Interviewer: The target is cystatin from Colubroidea: IPGGLSPRDVTDPDVQEAAAFAVEKYNAGSKNDYYFKERRVVEAQSQVVSGVKYYLMMELLKTTCKKTVGRPKGYQEIQNCNLPPENQQEEITCRFEVWSRPWLPSTSLTK

The starting antibody Fv, numbered sequentially along each chain: VH: QVQLVQSGAEVRKPGASVKVSCKASGDDFKIYGYSWVRQAPGQGLEWMGSIYLIIGTAAYAQKFQGRVTITADESTSTAYMELSSLRSEDTAIYYCARLGQFSRVPRSWGKGTLVTVSS VL: DIQMTQSPSTLSASIGDRVTITCRASEGIEDGLAWYQQKPGKAPKLLIYKADFLQSGAPSRFSGSGSGTDFTLTISSLQPDDFATYYCQQTYTLPFTFGGGTKLEIK

The predicted pose of the binder on its target:
């Protein structure tokens, strides 16, 4: 039976994994030439459906790492990217829906 | 942080069955998966099977198909593994582990349950 | 079932050495690979997941790399506490099979 929305602690390991997935998918879909890394998860909620959906509000920061032809950077590589000087930093706030069904081979980003 | 408390050591004769329990302390038992992994003395790790409670079904390694049954009881937050038609080579430590939502890795492990099969 | 082949089965190294352990999958598993450390008499401990994510609490001298079929675990500067057996596991598709293990002995 689908459940209602439940607040989640942003430090929860499952929230952190969902956030990492969201960052990777954001960068894969973005037309920006530079990687954006996670600054923080502002808020998290979850919902039991046919799996668990995570609803994340996240702040992302533009890094100095330029996307190149070849294998895209994973979350850990993106998080290691340097930031520009403070007065040149670009921050965005994004909402993500991440649907976890670990018995299937894939997790999906629905928004 | 979840703690997984397993039932105590068991001794069985060949041909018998054994059922090992794994009680999870903590919230949200239902949203997780639970794996059973065994290790014979001096040997490596062997994945036996996993259950995901949201769908209520278990998956098993082919080697154990037909002999292993993995279940869970949400009301007691307890996962179970039952192995039937025991043989001496089933002597091993049996671990339960709780899986992460995305990575499917055992992040928390029980301390293990020694099952000895001897005549 | 996807077979996981670890090499070497035993490795001897000195404190301070850079150590690599390899794991090969019999078919592609993308980044679905984990590494565990196990000391005698204890349950395995997760070190690396998704090929290169360091588990919270694991020492930063551990790192993972690879994708597809070939994966490595690296210890950048071997410490006395790193004496243990290491296992890889594919987490891409059921059944989630383990490698045969690598026993790391410190000279």
């Amino acid at each position: 039976i689908p459940g209602g929305l439940s607040p989640r602690d942003v430090t929860d390991p499952d929230v952190q994994e969902a956030a990492a997935f969201a960052v990777e998918k954001y960068n894969a879909g973005s037309k920006n030439d530079y990687y954006f890394k996670e600054r923080r998860v502002v808020e998290a909620q979850s919902q039991v459906v046919s799996g668990v959906k995570y609803y994340l509000m996240m702040e992302l920061l533009k890094t100095t790492c330029k996307k190149t032809v070849g294998r895209p950077k994973g979350y850990q590589e993106i998080q290691n990217c340097n930031l520009p000087p403070e007065n040149q930093q670009e921050e965005i706030t994004c909402r993500f829906e991440v649907w976890s069904r670990p018995w299937l081979p894939s997790t999906s980003l629905t928004k | 942080q979840v703690q997984l408390v397993q039932s105590g050591a068991e001794v069985r004769k060949p041909g018998a069955s054994v059922k090992v329990s794994c009680k999870a302390s903590g919230d949200d038992f239902k949203i997780y998966g639970y794996s059973w992994v065994r290790q014979a003395p001096g040997q490596g790790l062997e994945w036996m099977g996993s259950i995901y409670l949201i769908i209520g079904t278990a998956a098993y390694a082919q080697k154990f198909q037909g002999r292993v049954t993995i279940t869970a009881d949400e009301s007691t937050s307890t996962a179970y593994m039952e192995l039937s038609s025991l043989r001496s080579e089933d002597t091993a430590i049996y671990y339960c582990a709780r899986l992460g939502q995305f990575s499917r890795v055992p992040r928390s492990w029980g301390k293990g349950t020694l099952v000895t099969v001897s005549s | 079932d996807i077979q996981m082949t670890q090499s070497p089965s035993t490795l001897s190294a000195s404190i301070g050495d850079r150590v690599t352990i390899t794991c090969r999958a019999s078919e592609g598993i993308e980044d679905g690979l984990a590494w565990y450390q196990q000391k005698p008499g204890k349950a395995p401990k997760l070190l690396i997941y998704k090929a290169d994510f360091l588990q919270s609490g694991a020492p930063s001298r551990f790192s993972g790399s690879g994708s597809g079929t070939d994966f490595t675990l690296t210890i950048s500067s071997l410490q006395p506490d790193d004496f243990a057996t290491y296992y890889c596991q594919q987490t891409y598709t059921l059944p989630f099979t383990f490698g045969g293990g690598t026993k790391l002995e410190i000279k």

Designer: Every structure and outcome here reflects a computational prediction, not a laboratory measurement.

Interviewer: Heavy Q101, in CDR-H3, lies against target D14 and Y54 and hydrogen-bonds to D14 and S100. If we introduce Q101->M, should we expect improvement?

Designer: No, expect no meaningful change. Methionine keeps the backbone hydrogen bonds and adds packing on target V52, S100 and P102, perhaps offsetting the lost side-chain bond to S100. The starting design remains the reference.

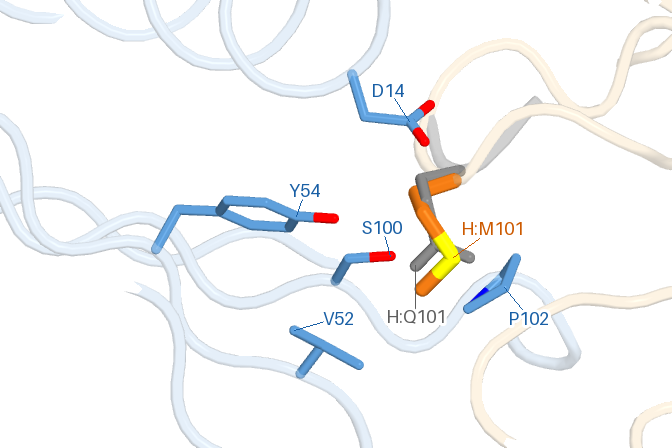
Heavy Q101->M near target D14, V52, Y54, S100 and P102, with the old side chain gray, the new one orange and target residues blue. Throughout, dashed lines are the polar contacts of just the one model drawn; a bond that most other predictions lack is treated as absent in the text.

Interviewer: Heavy R107, in the same loop, forms a salt bridge with target E17. Is binding lost with R107->Y?

Designer: No, it's predicted to be preserved, though the reference stays. Tyrosine only grazes target P13, but salt bridges elsewhere may compensate: heavy D28 with target R8, and light D52 with target R71.

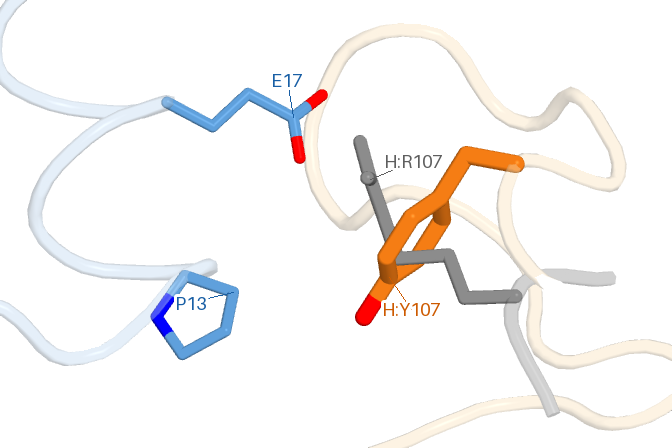
Heavy R107->Y with target P13 and E17.

Interviewer: Heavy I54, in CDR-H2, rests on target G51 and W103. Does I54->K improve complementarity?

Designer: No, predicted binding worsens. Lysine still touches target W103, meets S50 and hydrogen-bonds to the V49 backbone, but a charge probably suits this largely nonpolar patch poorly.

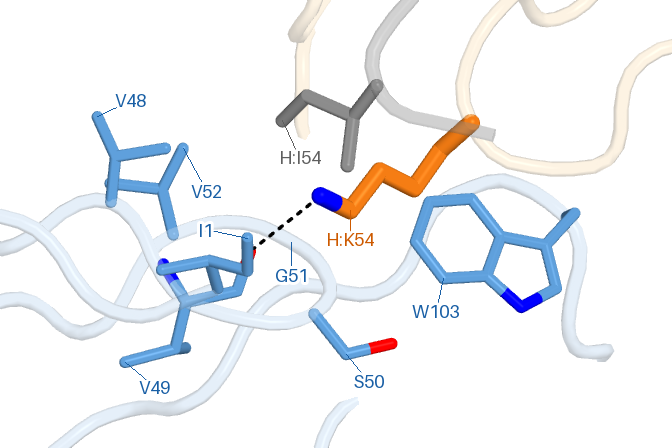
Heavy I54->K with target V49, S50, G51 and W103.

Interviewer: Heavy S103, in CDR-H3, hydrogen-bonds to target E17 through both backbone and side chain. Should we expect S103->V to help?

Designer: No, expect a decline. Valine touches E17 without those bonds, likely leaving the carboxylate short of polar partners.

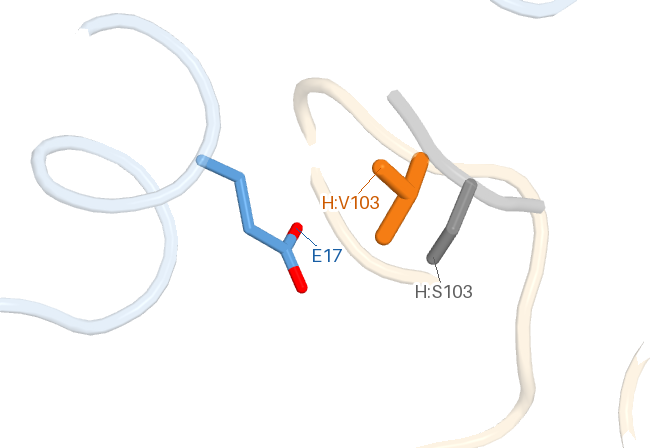
Heavy S103->V beside target E17.

Interviewer: Heavy Y52, in CDR-H2, sits against target P102 and W103. Does Y52->F cost us binding?

Designer: No, the prediction is a gain, and this becomes the reference. Phenylalanine keeps the same packing, so the hydroxyl seems unnecessary on this hydrophobic surface. Elsewhere, heavy D28 pairs with target R8, while heavy Y32 loses its hydrogen bond to target D14.

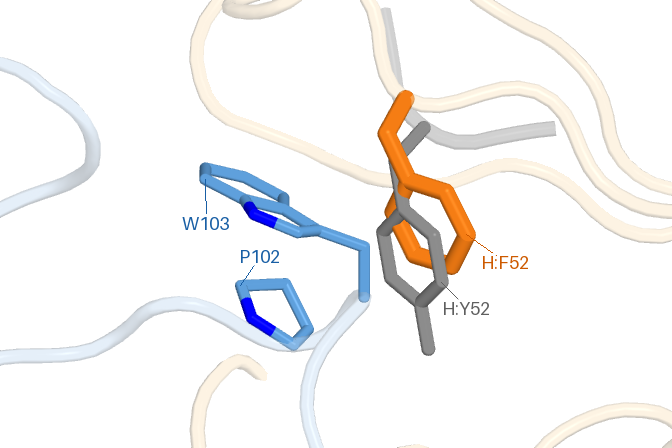
Heavy Y52->F against target P102 and W103.

Interviewer: Heavy Y32, in CDR-H1, now skims target D12 and D14, and heavy I54 contacts target V48, G51 and W103. Does Y32->R/I54->R improve the fit?

Designer: No, predicted binding worsens greatly. Heavy R32 forms a salt bridge with target D14, and heavy R54 bonds to the target V49 backbone but loses the V48 and G51 packing. That echoes the lysine result, although neither substitution can be blamed alone.

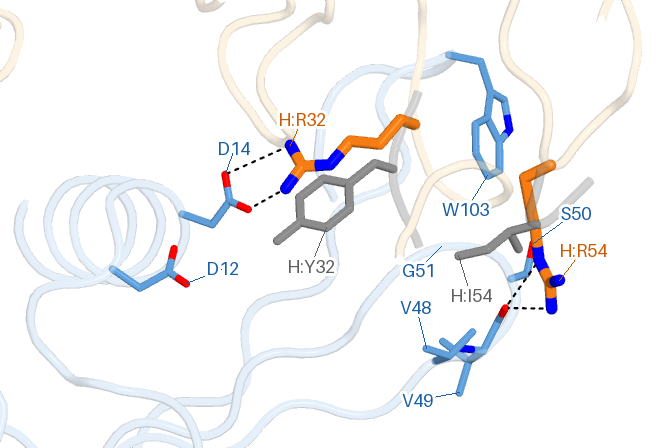
Heavy Y32->R/I54->R with target D12, D14, V48, V49, G51 and W103.

Interviewer: Heavy F102, in CDR-H3, covers target E17, A18, Y54, V98 and S100. Would you expect improvement from F102->P?

Designer: No, expect weaker binding. Proline touches target E17, A18, S100 and T107 but misses Y54 and V98. Neighboring heavy Q101 loses its backbone bond to target S100, so proline may distort the loop.

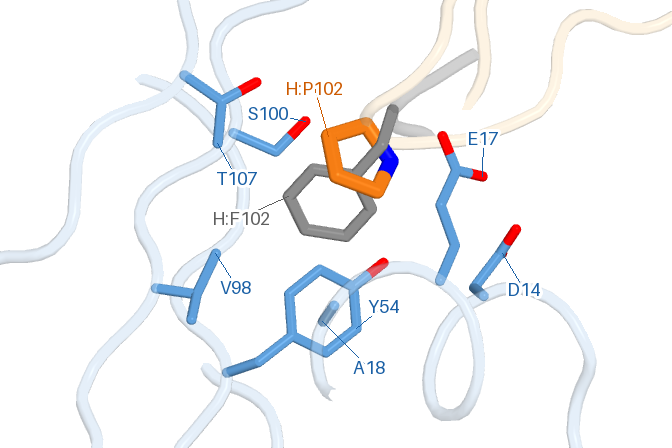
Heavy F102->P among target E17, A18, Y54, V98, S100 and T107.

Interviewer: Heavy R104, also in CDR-H3, lies along target P102 and P105 and hydrogen-bonds to the target L104 backbone. Is binding lost with R104->T?

Designer: Yes, predicted binding declines sharply. Threonine retains only the P102 contact and is probably too short to reach along that target loop.

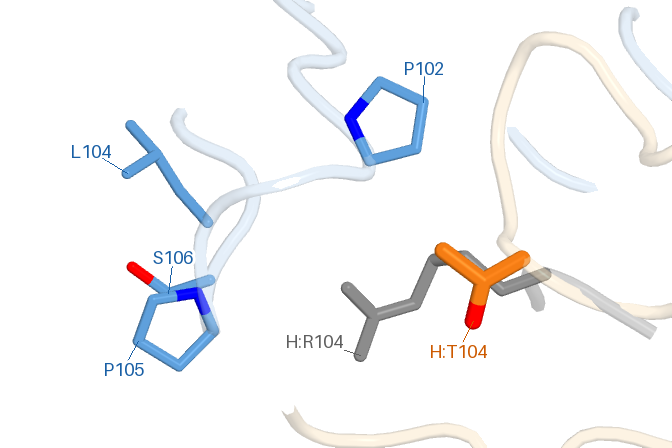
Heavy R104->T with target P102, L104 and P105.

Interviewer: Heavy Q101 still engages target D14, Y54 and S100, while light E30, in CDR-L1, has no consistent partner. Does heavy Q101->K/light E30->L improve complementarity?

Designer: No, the prediction is far worse. The complex has no reliable modelled arrangement, so contacts can't explain the result or separate the substitutions.

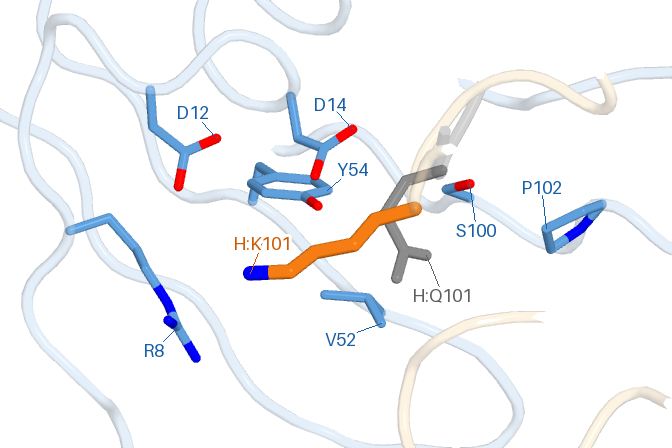
Heavy Q101->K with target D14, Y54 and S100.

Interviewer: Heavy I31, in CDR-H1, leans on target V52. If we introduce I31->V, should the binder improve?

Designer: No, expect a decline. Valine still touches V52, but may fill the space less well. The salt bridge between heavy D28 and target R8 also disappears.

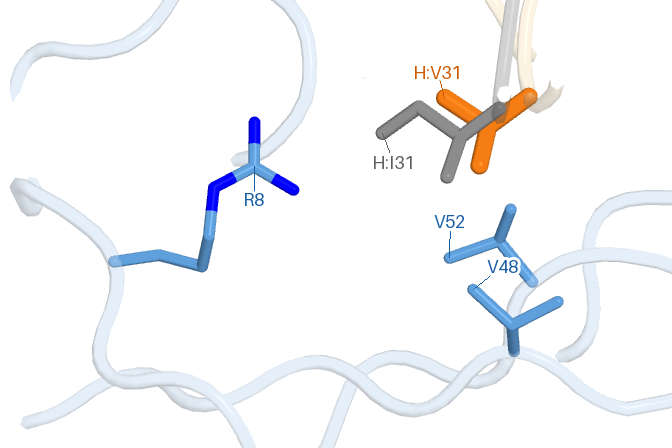
Heavy I31->V near target R8, V48 and V52.

Interviewer: Light Y49, a framework residue, contacts target E17, and heavy Y32 skims target D12 and D14. Is binding lost with heavy Y32->L/light Y49->M?

Designer: Yes, a large loss is predicted. Methionine still meets E17, but leucine finds no steady partner. Tyrosines may suit these acidic surroundings better, though the individual effects are unknown.

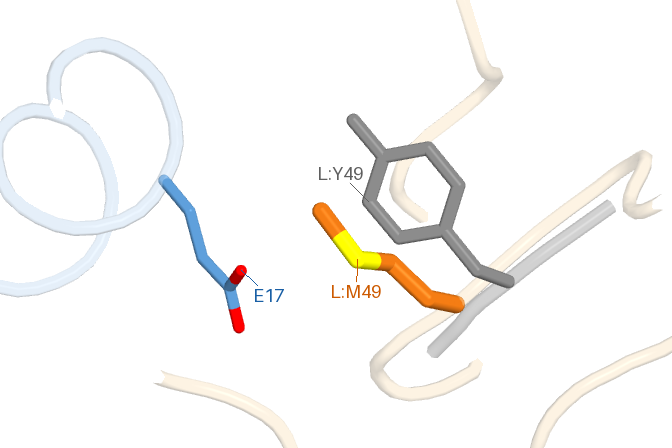
Light Y49->M beside target E17.

Interviewer: Heavy Q101 engages target D14, Y54 and S100, and heavy F102 spans target E17, A18, Y54, V98 and S100. Does Q101->M/F102->I improve complementarity?

Designer: Yes, predicted binding improves, giving a new reference. Methionine keeps the backbone bonds and adds target V52 and P102, while isoleucine settles on E17, A18 and Y54. Methionine alone made little difference earlier, so the side chains may fit better together, but isoleucine is untested alone.

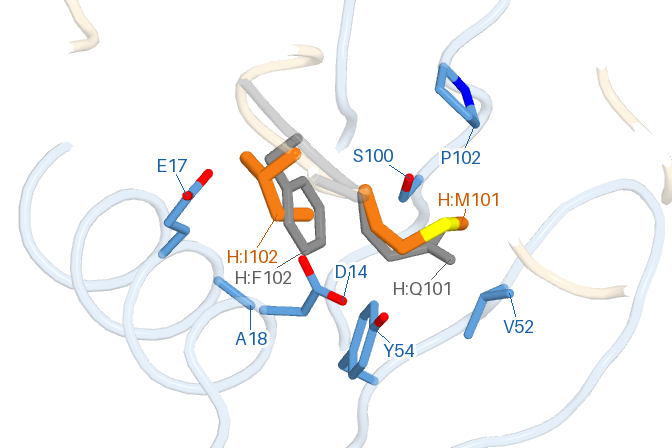
Heavy Q101->M/F102->I with target D14, E17, A18, V52, Y54, S100 and P102.

Interviewer: Heavy I102 now has those contacts, and light Y92, in CDR-L3, rests on target P105. Should we expect heavy I102->A/light Y92->R to help?

Designer: No, expect a steep decline. Alanine keeps only target E17, adding a backbone bond there, and arginine hardly reaches P105. Lost packing at either site could be responsible.

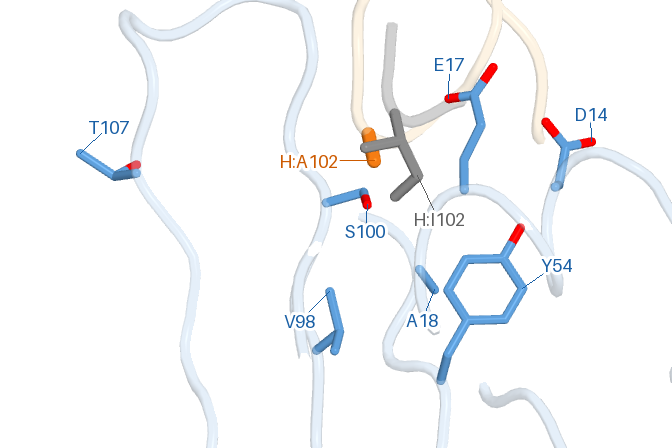
Heavy I102->A with target E17, A18 and Y54.

Interviewer: Heavy M101 nestles among target D14, V52, Y54 and P102, with backbone bonds to D14 and S100. Is binding lost with M101->R?

Designer: Yes, predicted binding falls substantially. Arginine keeps the backbone bonds but loses P102 and forms no salt bridge with D14. Burying an unpaired charge is probably costly.

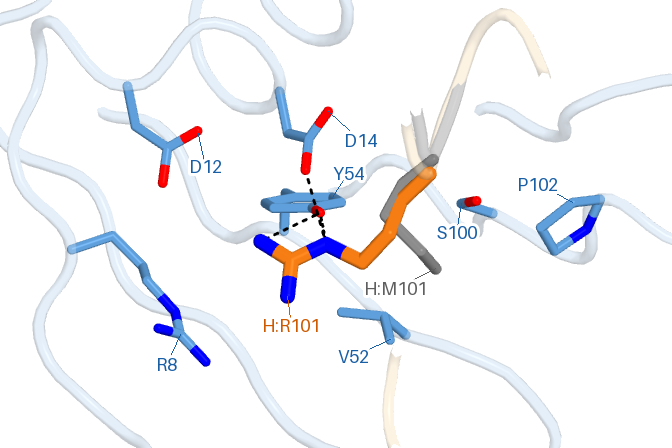
Heavy M101->R among target D14, V52, Y54, S100 and P102.

Interviewer: Heavy G100, in CDR-H3, just brushes target D14. Does G100->A improve the fit?

Designer: Yes, predicted binding improves, and this becomes the reference. Alanine only grazes target D14 and E17, while heavy Y32 regains its bond to D14. Direct contacts explain little; replacing flexible glycine may steady the loop.

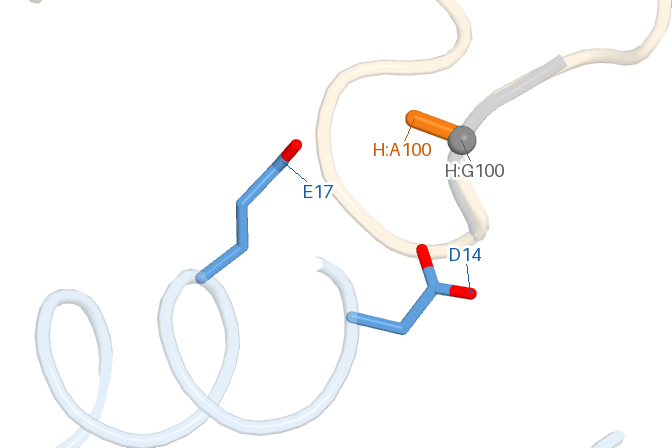
Heavy G100->A near target D14 and E17.

Interviewer: Heavy S103 still hydrogen-bonds to target E17. If we introduce S103->H, should we expect improvement?

Designer: No, expect a large decline. Like valine, histidine touches E17 without serine's bonds, and light Y49 bonds to E17 instead. Polarity alone seems insufficient, so small size probably matters too.

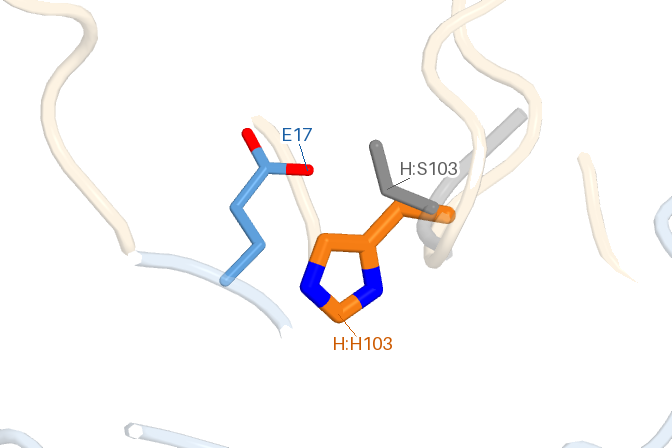
Heavy S103->H beside target E17.

Interviewer: Heavy R104 lies on target P102 and P105, bonding to the backbone of target P102 and L104. Is binding lost with R104->Y?

Designer: Yes, predicted binding declines. Tyrosine keeps the P102 packing and bonds to target T107 and the R101 backbone, but loses P105. Arginine's flexible reach and hydrogen-bond donors seem better matched to this loop.

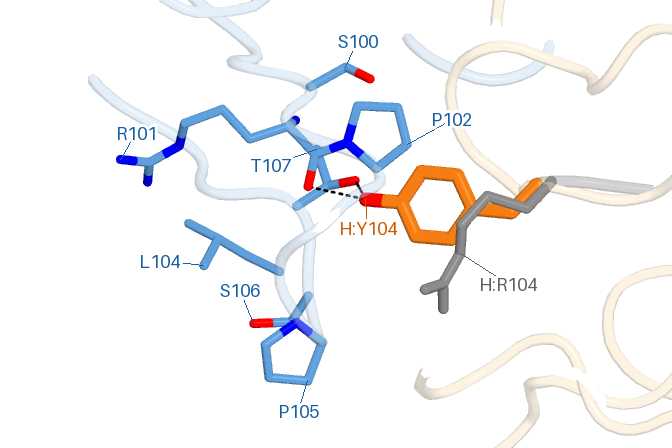
Heavy R104->Y with target R101, P102, L104, P105 and T107.

Interviewer: Heavy M101 contacts target D14, V52, Y54 and P102, and heavy S103 bonds to target E17. Does M101->L/S103->I improve complementarity?

Designer: No, predicted binding worsens markedly. Leucine keeps the backbone bonds but misses P102, and isoleucine touches E17 without bonding. That fits the other serine replacements, though leucine's share is unknown.

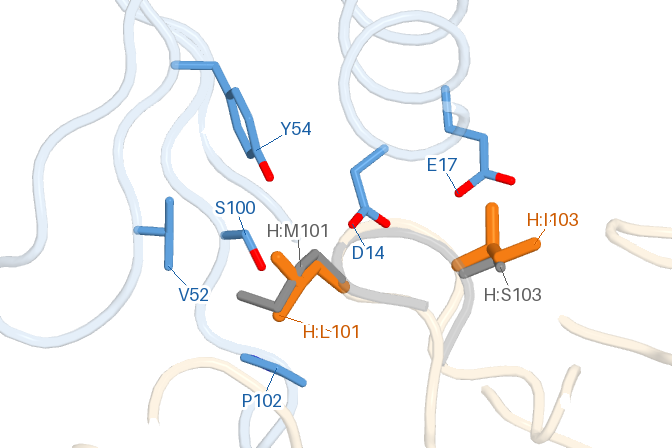
Heavy M101->L/S103->I with target D14, E17, V52, Y54, S100 and P102.

Interviewer: Which design comes out best?

Designer: The one carrying heavy Y52->F/G100->A/Q101->M/F102->I. It has a confidently modelled interface and is predicted to bind far better than the start: VH: QVQLVQSGAEVRKPGASVKVSCKASGDDFKIYGYSWVRQAPGQGLEWMGSIFLIIGTAAYAQKFQGRVTITADESTSTAYMELSSLRSEDTAIYYCARLAMISRVPRSWGKGTLVTVSS VL: DIQMTQSPSTLSASIGDRVTITCRASEGIEDGLAWYQQKPGKAPKLLIYKADFLQSGAPSRFSGSGSGTDFTLTISSLQPDDFATYYCQQTYTLPFTFGGGTKLEIK

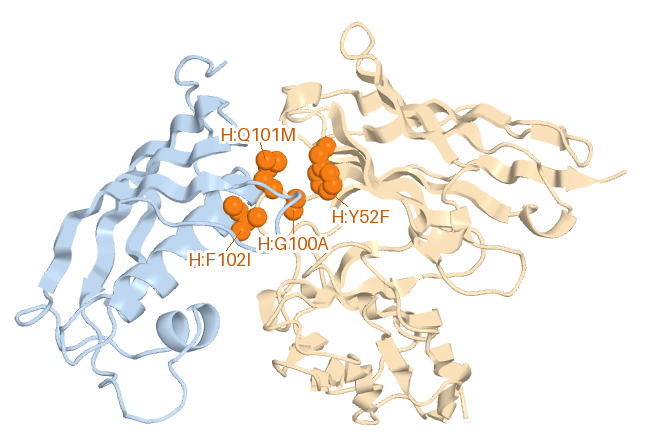
The whole final complex, with the target pale blue, the binder pale orange and side chains that differ from the start as orange spheres.

Interviewer: What does this target want from a binder?

Designer: The predictions favor an interface centered on heavy CDR-H3: alanine at 100, methionine at 101 paired with isoleucine at 102 for packing, serine at 103 to hydrogen-bond to target E17, and arginine at 104 along target P102 to P105. Around it, they favor heavy F52 and I54 against target W103, and heavy I31 against target V52. Heavy Y32, light Y49 and light Y92 are sensible to keep, though they change only in combinations, while heavy R107 appears replaceable by tyrosine.

They disfavor positive charges at heavy 54 and 101, proline at heavy 102, larger residues at heavy 103, and shortening heavy 31 or 104. Despite the target's nearby acidic residues, close nonpolar fit and well-placed hydrogen bonds fare better in these predictions than added positive charge.